# Tuning a helical minibinder against a putative pre-16S rRNA nuclease

The target was a putative pre-16S rRNA nuclease from Gammaproteobacteria.

Target sequence: MPTYLGFDHGEKRVGVALGDDLTGSARPLPALADGDWTAVERLIREWRPAALIVGLPLNEDGGEQRATTAARRFAAQLTQRYGLPVHQVDERYSSRAADDALREARSSGRMNRRVRKGDRDAHSARVILEQWLAGDV

Starting minibinder sequence: PSLRYRRLRAFFRGVIAAKNDFFDRMEGELRRSGASPEAVEANRALHRGADKPLLAVMATSLKAVRRLDAEERRRQ

A model of the two together, with the target as the first chain:
């Protein structure tokens, strides 16, 4: 069963998502504490994902920042510990898509006042995973 | 993919969305009512328990439609 786990690595928390490649749908799972490899292993045993996806928080110009280095280390640990394919995904693309959706919603003036809730997930593990599954990144 | 395949996949995307909305709303109701962390975790466990059967039914159903599409192509 082709399932996938997505990760949005942060300083204190790691965002997690579960997805499938049959529909390209993903949903958030509860976040993990950074460095909680027991919890990561439990997810991998439970879902037996075909691959792991990790977001890379690059600067707008494609430059690296401290968060980028931490995300790369997290991805390297996933590879070393579990031996599954790990794909690193440029988060700039997902942020731009979320920003574009917000600008379009605002141009109408009164459409979707509740669109603001959706933009909270611009860098979420779910958004990263859905974009990877769709082949956008 | 055939029209019937695409329609079934769209149906399953809708079912997945409805399931996720149901459990998200349940968590919201539990938190608003002051439910314990254990009650919230139990709801999350039920959500996880629903994921696998749905994925299995979906994979089986879409595979079956792909077989029917392939058979129809061979007759034409």
């Amino acid at each position: 069963m082709p399932t996938y786990l997505g990760f949005d690595h942060g300083e204190k928390r790691v965002g997690v998502a579960l997805g499938d490649d049959l529909t390209g749908s993903a949903r958030p799972l509860p976040a993990l504490a950074d460095g909680d490899w027991t919890a990561v292993e439990r997810l991998i045993r439970e879902w037996r994902p075909a691959a792991l996806i990790v977001g890379l928080p690059l600067n707008e110009d494609g430059g690296e920042q401290r968060a980028t280095t931490a995300a790369r280390r997290f991805a390297a640990q996933l590879t070393q510990r579990y031996g599954l394919p790990v794909h690193q995904v440029d988060e700039r693309y997902s942020s731009r898509a979320a920003d574009d959706a917000l600008r379009e919603a605002r141009s109408s003036g009164r459409m979707n006042r509740r669109v603001r809730k959706g933009d909270r997930d611009a860098h979420s593990a779910r958004v990263i995973l859905e974009q990877w599954l769709a082949g956008d990144v | 993919p055939s029209l019937r395949y695409r329609r079934l996949r769209a149906f399953f995307r809708g079912v997945i969305a409805a399931k996720n909305d149901f459990f998200d709303r349940m968590e919201g109701e539990l938190r608003r009512s002051g439910a314990s962390p254990e009650a919230v975790e139990a709801n999350r466990a039920l959500h996880r328990g629903a994921d696998k059967p749905l994925l299995a039914v979906m994979a089986t159903s879409l595979k079956a439609v792909r077989r029917l599409d392939a058979e129809e192509r061979r007759r034409q």

All structures and outcomes here were computed, and none was measured in a lab.

## The two helices facing target T23 and R27

Trial 1 made the replacement H47R in the binder's second helix, where H47 lay against target R27 and hydrogen-bonded to it. This was predicted to weaken binding greatly, so the starting design remained the parent sequence. The variant could not be placed reliably on the target. A neutral histidine can accept a hydrogen bond from arginine, whereas a second arginine cannot and probably added repulsion.

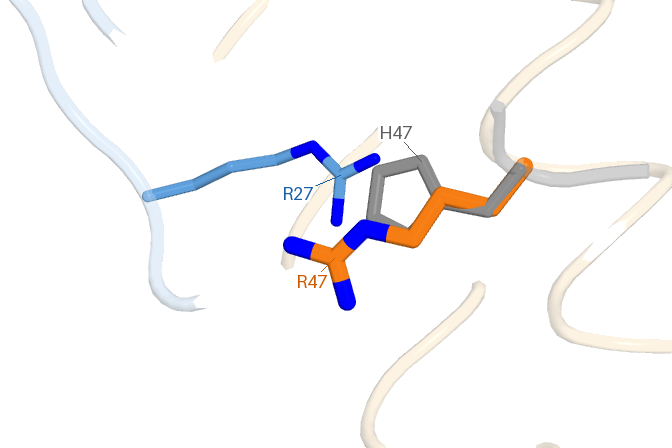
H47R beside target R27, with the variant overlaid on the parent's pose, the old side chain in gray, the new one in orange and the target residue in blue. Only one of the repeated predictions is pictured each time, with dashes for its possible hydrogen bonds; only those that persist from model to model count as bonds in the text.

Trial 2 combined F12L/K63A. Binder F12 only grazed target T23, and K63 had no stable target contact. The pair was predicted to strengthen binding and entered the parent sequence. L12 still just brushed T23 and A63 stayed out of contact, but binder R9 gained hydrogen bonds to the backbone of target L22 and T23, as did binder R13 to that of G24. The first helix may have settled better against this loop, though neither replacement could be credited alone.

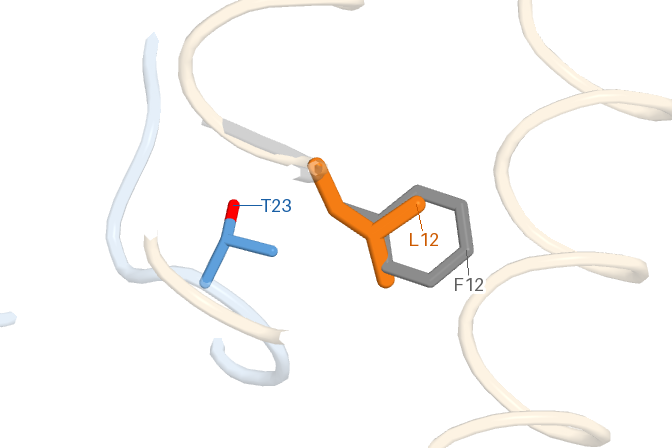
F12L near target T23, with the earlier binder overlaid on the new pose.

Trial 3 introduced R13N/N20Y. Binder R13 hydrogen-bonded to target S25 and the backbone of T23 and G24, while binder N20 rested on target R27. Predicted binding weakened sharply, and both replacements were dropped. No dependable bound arrangement emerged. Asparagine was probably too short to reach arginine's partners, although the bulky tyrosine could also have been responsible.

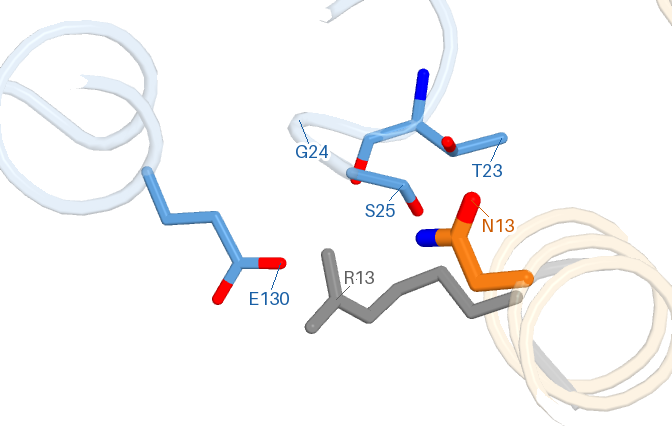
R13N overlaid on the parent's pose, with target T23, G24, S25 and E130.

## The interface margins and the charge pair at target R27

Trial 4 reversed a charge with R25E. Binder R25 lightly touched target S108, G109 and R110. The replacement was predicted to weaken binding, and arginine stayed. E25 made no lasting contact with the target. The lost contacts were too faint to explain the result well, so a change in overall charge or helix stability may have contributed.

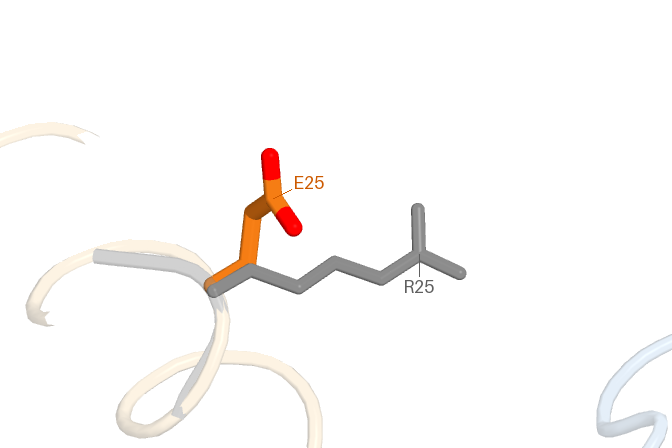
R25E with the earlier binder overlaid on the new pose and no target residue close enough to draw.

Trial 5 tested R9V/D51Q. Binder R9 lay on target T23 and bonded to the backbone of L22 and T23. Binder D51 formed a salt bridge with target R27 and leaned on W47. Together the replacements were predicted to weaken binding, and neither was kept. V9 scarcely reached T23, and Q51 touched target L18 and W47 without the salt bridge. Binder K52 gained a bond to the W47 backbone, but binder R13 and H47 lost their bonds to target S25 and R27, respectively, and binder R44 left target P30. Either lost polar anchor could have unsettled the rest.

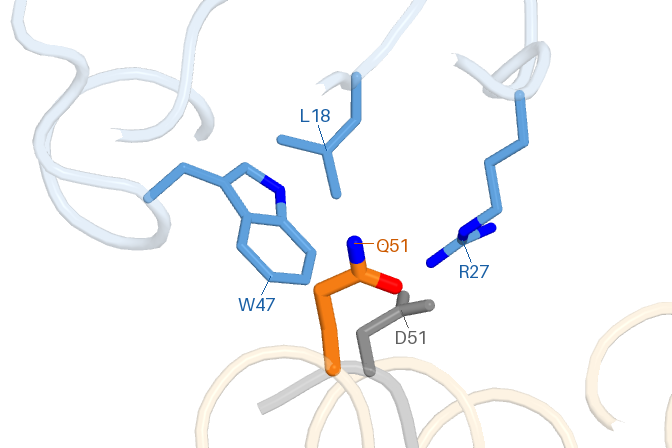
D51Q among target L18, R27 and W47.

Trial 6 paired D21E/A56M. Binder D21 sat against target R110, while A56 had no regular partner on the target. The prediction was for much weaker binding, leaving the parent sequence unchanged. The modelled complex was too uncertain to supply new contacts. Both side chains grew longer and either might have fitted poorly, but the cause remained unclear.

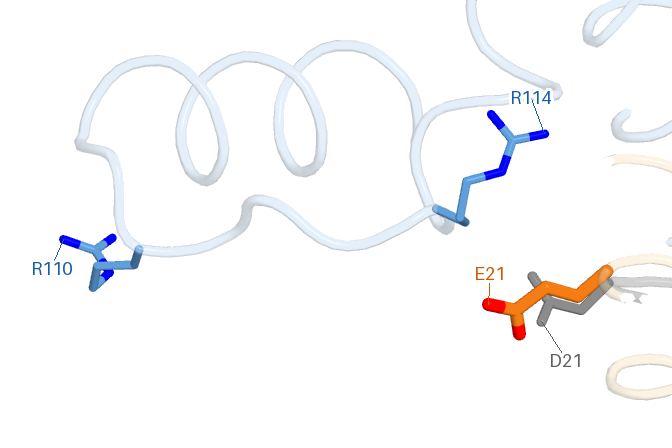
D21E with target R110 and R114.

Trial 7 made A18M/E29L at two first-helix positions that had no stable contact with the target. These replacements were predicted to strengthen binding and were carried forward. M18 and L29 also stayed clear of the target, so contacts did not explain the gain. An effect on the binder's own packing was one possibility.

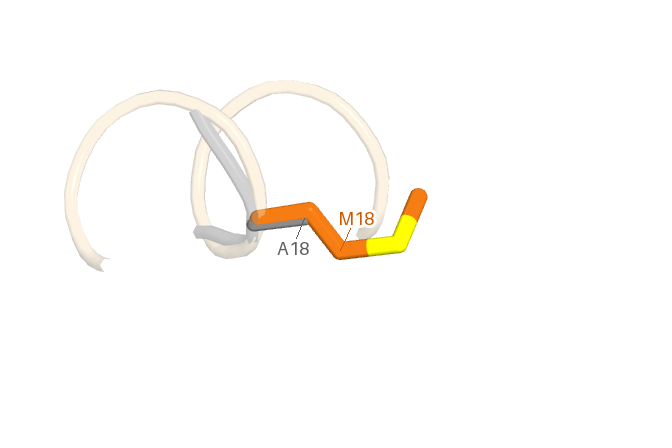
A18M, with no target residue near enough to draw.

## Around target L22 and along the second helix

Trial 8 introduced two large aromatic side chains with H47Y/A59W. Binder H47 held its hydrogen bond and close contact with target R27, and binder A59 just brushed target L22. Binding was predicted to weaken greatly, and the pair was discarded. No trustworthy placement was found. Disruption at R27 and crowding near L22 were both plausible, and this trial could not separate them.

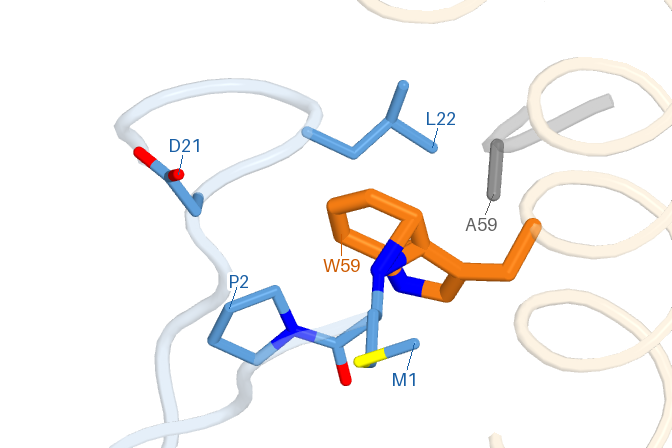
A59W with target M1, P2, D21 and L22.

Trial 9 made A59G alone, removing the methyl group that grazed target L22. A large weakening of binding was predicted, so A59 was retained. The variant had no convincing position on the target. So light a contact seemed insufficient to explain this. Glycine makes a backbone more flexible, and it may have destabilized the second helix.

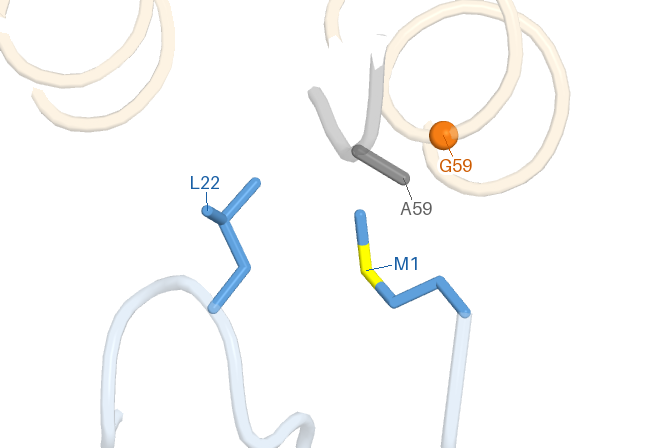
A59G near target M1 and L22.

Trial 10 combined K52D/A59I. Binder K52 bonded to the backbone of target E46 and lay against W47, while binder A59 lightly touched target L22. This too was predicted to weaken binding severely and was not adopted. New contacts could not be assigned with confidence. Aspartate could not donate lysine's hydrogen bond and might have been repelled by E46. Isoleucine, branched close to the backbone, suits a helix less well than alanine and could also have contributed.

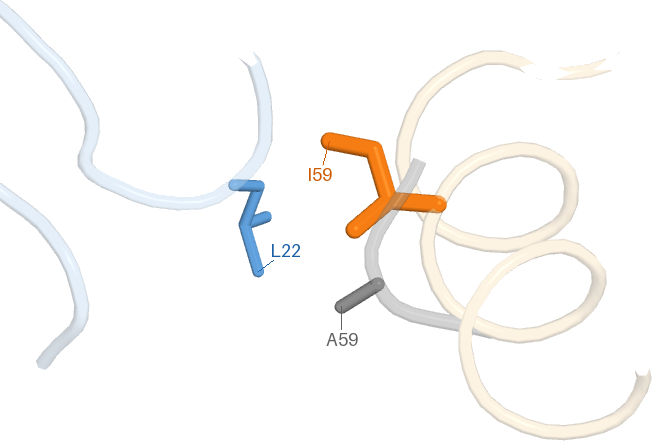
A59I beside target L22, with the variant overlaid on the parent's pose.

Trial 11 tested R9Y at the binder arginine that rested on target T23 and bonded to the backbone of L22 and T23. Predicted binding became far weaker, and R9 stayed. The variant lacked a reliable bound structure. Arginine's flexible chain ends in several hydrogen-bond donors, which suit exposed backbone carbonyls. Tyrosine, like valine before it, probably could not reproduce that arrangement.

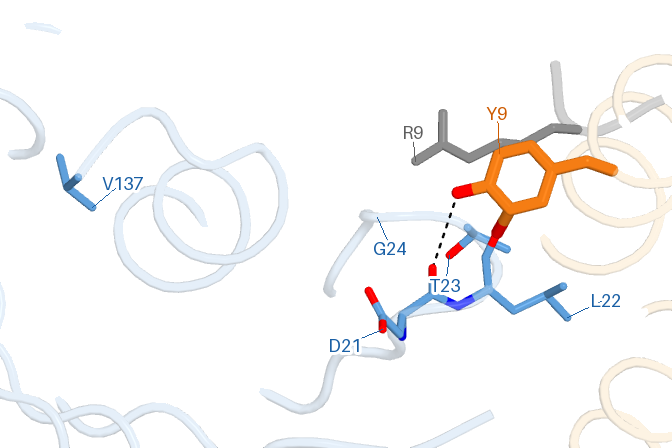
R9Y with target D21, L22, T23, G24 and V137.

Trial 12 made R44K/L55F in the second helix. Binder R44 lay against target P30, and binder L55 against target D20. The combination was predicted to weaken binding greatly and was set aside. Its placement on the target was uncertain. Although both replacements preserved chemical class, the rigid phenyl ring may have crowded the interface, or lysine may have covered the proline less well than arginine's flat tip.

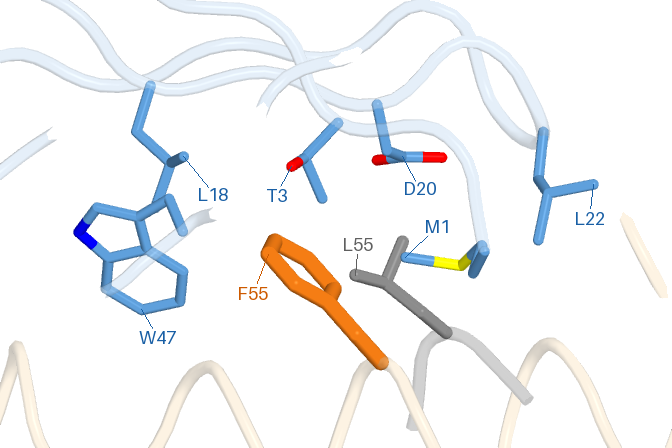
L55F among target M1, T3, L18, D20, L22 and W47.

## The target's strands and the helix bearing E46 and W47

Trial 13 introduced I16T where binder I16 nestled against target T23 and S25. The replacement was predicted to strengthen binding and joined the parent sequence. T16 only skimmed S25. Binder K52 exchanged its bond to the target E46 backbone for a salt bridge with that residue, and binder L55 gained contact with target T3. A smaller, more polar side chain may have suited this hydroxyl-bearing patch and let the second helix sit better.

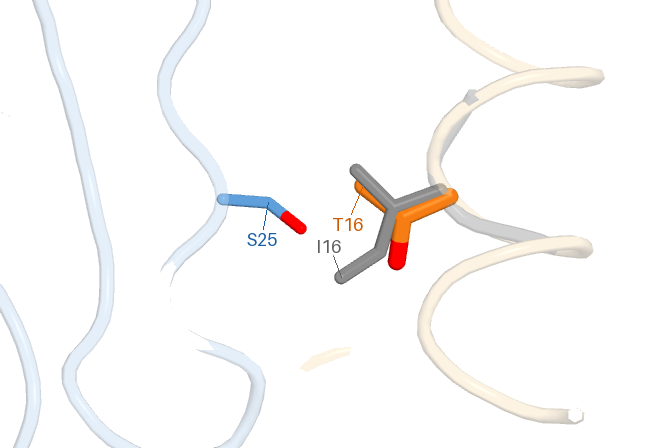
I16T near target S25, with the earlier binder overlaid on the new pose.

Trial 14 tested D51Y, replacing the binder aspartate that paired with target R27 and touched W47. Weaker binding was predicted, and D51 was kept. Y51 contacted target L18, D20 and W47 and hydrogen-bonded to D20, including its backbone. Binder R13, K52 and A59 also picked up contacts. However, the salt bridge disappeared, along with binder R13's bond to target S25 and binder R44's contact with target P30. The same losses had accompanied glutamine in trial 5, suggesting that a negative charge opposite R27 mattered more than added contacts.

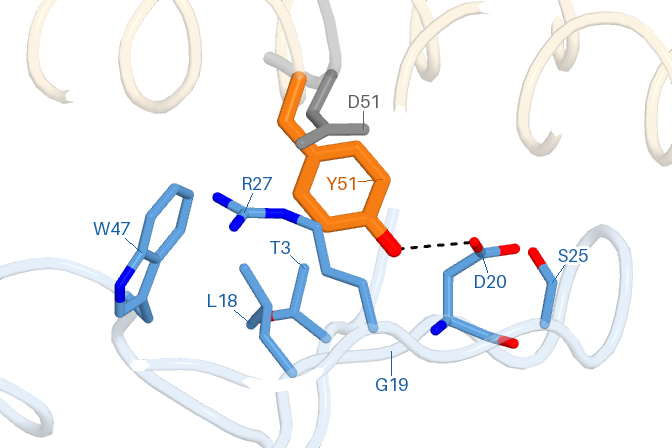
D51Y with target T3, L18, G19, D20, S25, R27 and W47.

Trial 15 made H47Y by itself, at the binder histidine that touched and hydrogen-bonded to target R27. It was predicted to weaken binding greatly, and histidine remained. No credible complex emerged, so this replacement was damaging even without the tryptophan of trial 8. Since neutral tyrosine fared badly as well as arginine, repulsion could not be the whole explanation. Histidine's compact size and hydrogen-bond geometry probably mattered too.

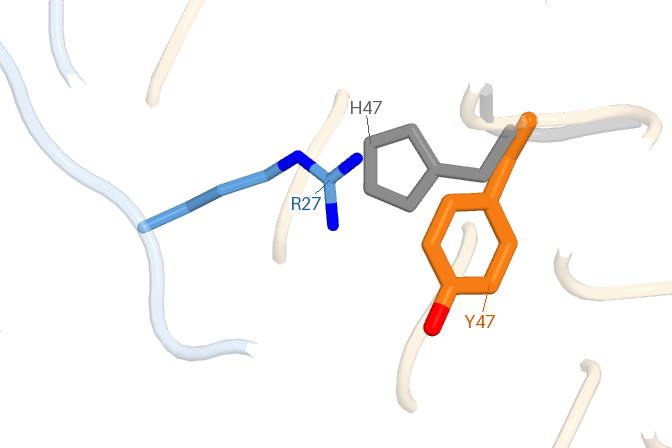
H47Y beside target R27.

Trial 16 made P53A within the second helix, where binder P53 had no stable target contact. Binding was predicted to strengthen, and the replacement was kept. A53 likewise stayed off the target, while binder D51 gained contact with target L18 and binder A59 lost contact with target L22. Proline interrupts a helix's backbone hydrogen bonds, so alanine may have steadied the segment carrying D51, K52 and L55.

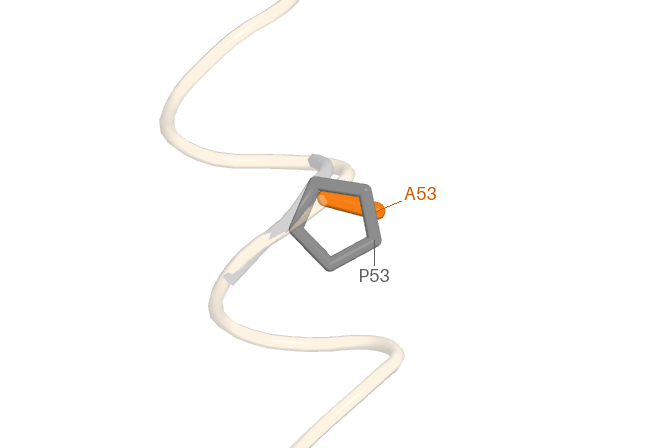
P53A, with no target residue within drawing distance.

## The interface as a whole

The best design carried F12L/I16T/A18M/E29L/P53A/K63A and was predicted to bind far more strongly than the start, with a confidently modelled interface.

Final sequence: PSLRYRRLRAFLRGVTAMKNDFFDRMEGLLRRSGASPEAVEANRALHRGADKALLAVMATSLAAVRRLDAEERRRQ

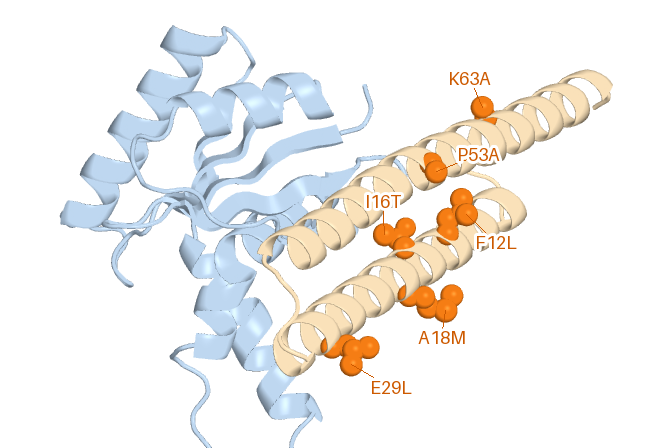
The whole final complex, with the target in pale blue, the binder in pale orange and side chains that differ from the start as orange spheres.

On the binder's first helix, the predictions favored arginines at positions 9 and 13, donating hydrogen bonds to the target stretch from L22 to S25, with a small polar threonine at 16. Opposite target R27 they favored a compact histidine at 47 and a negatively charged aspartate at 51, with binder N20 alongside. In the final model, binder R48 and K52 formed salt bridges with target E46 and lay against W47, and binder R44 covered target P30. Nonpolar side chains completed the surface, with binder L55 on target T3 and D20, and binder M58 and L62 on target L22. Several of these positions were changed only in pairs, and 48, 58 and 62 were never varied, so their requirements were less certain.

The predictions disfavored tyrosine at 9, 47 or 51, arginine at 47, glutamate at 25 and glycine at 59. Larger residues at 55 and 59 and a negative charge at 52 also fared poorly, though only in paired trials. Overall, they favored preserving the polar anchors and adjusting the residues around and behind them, including replacing the proline within the second helix.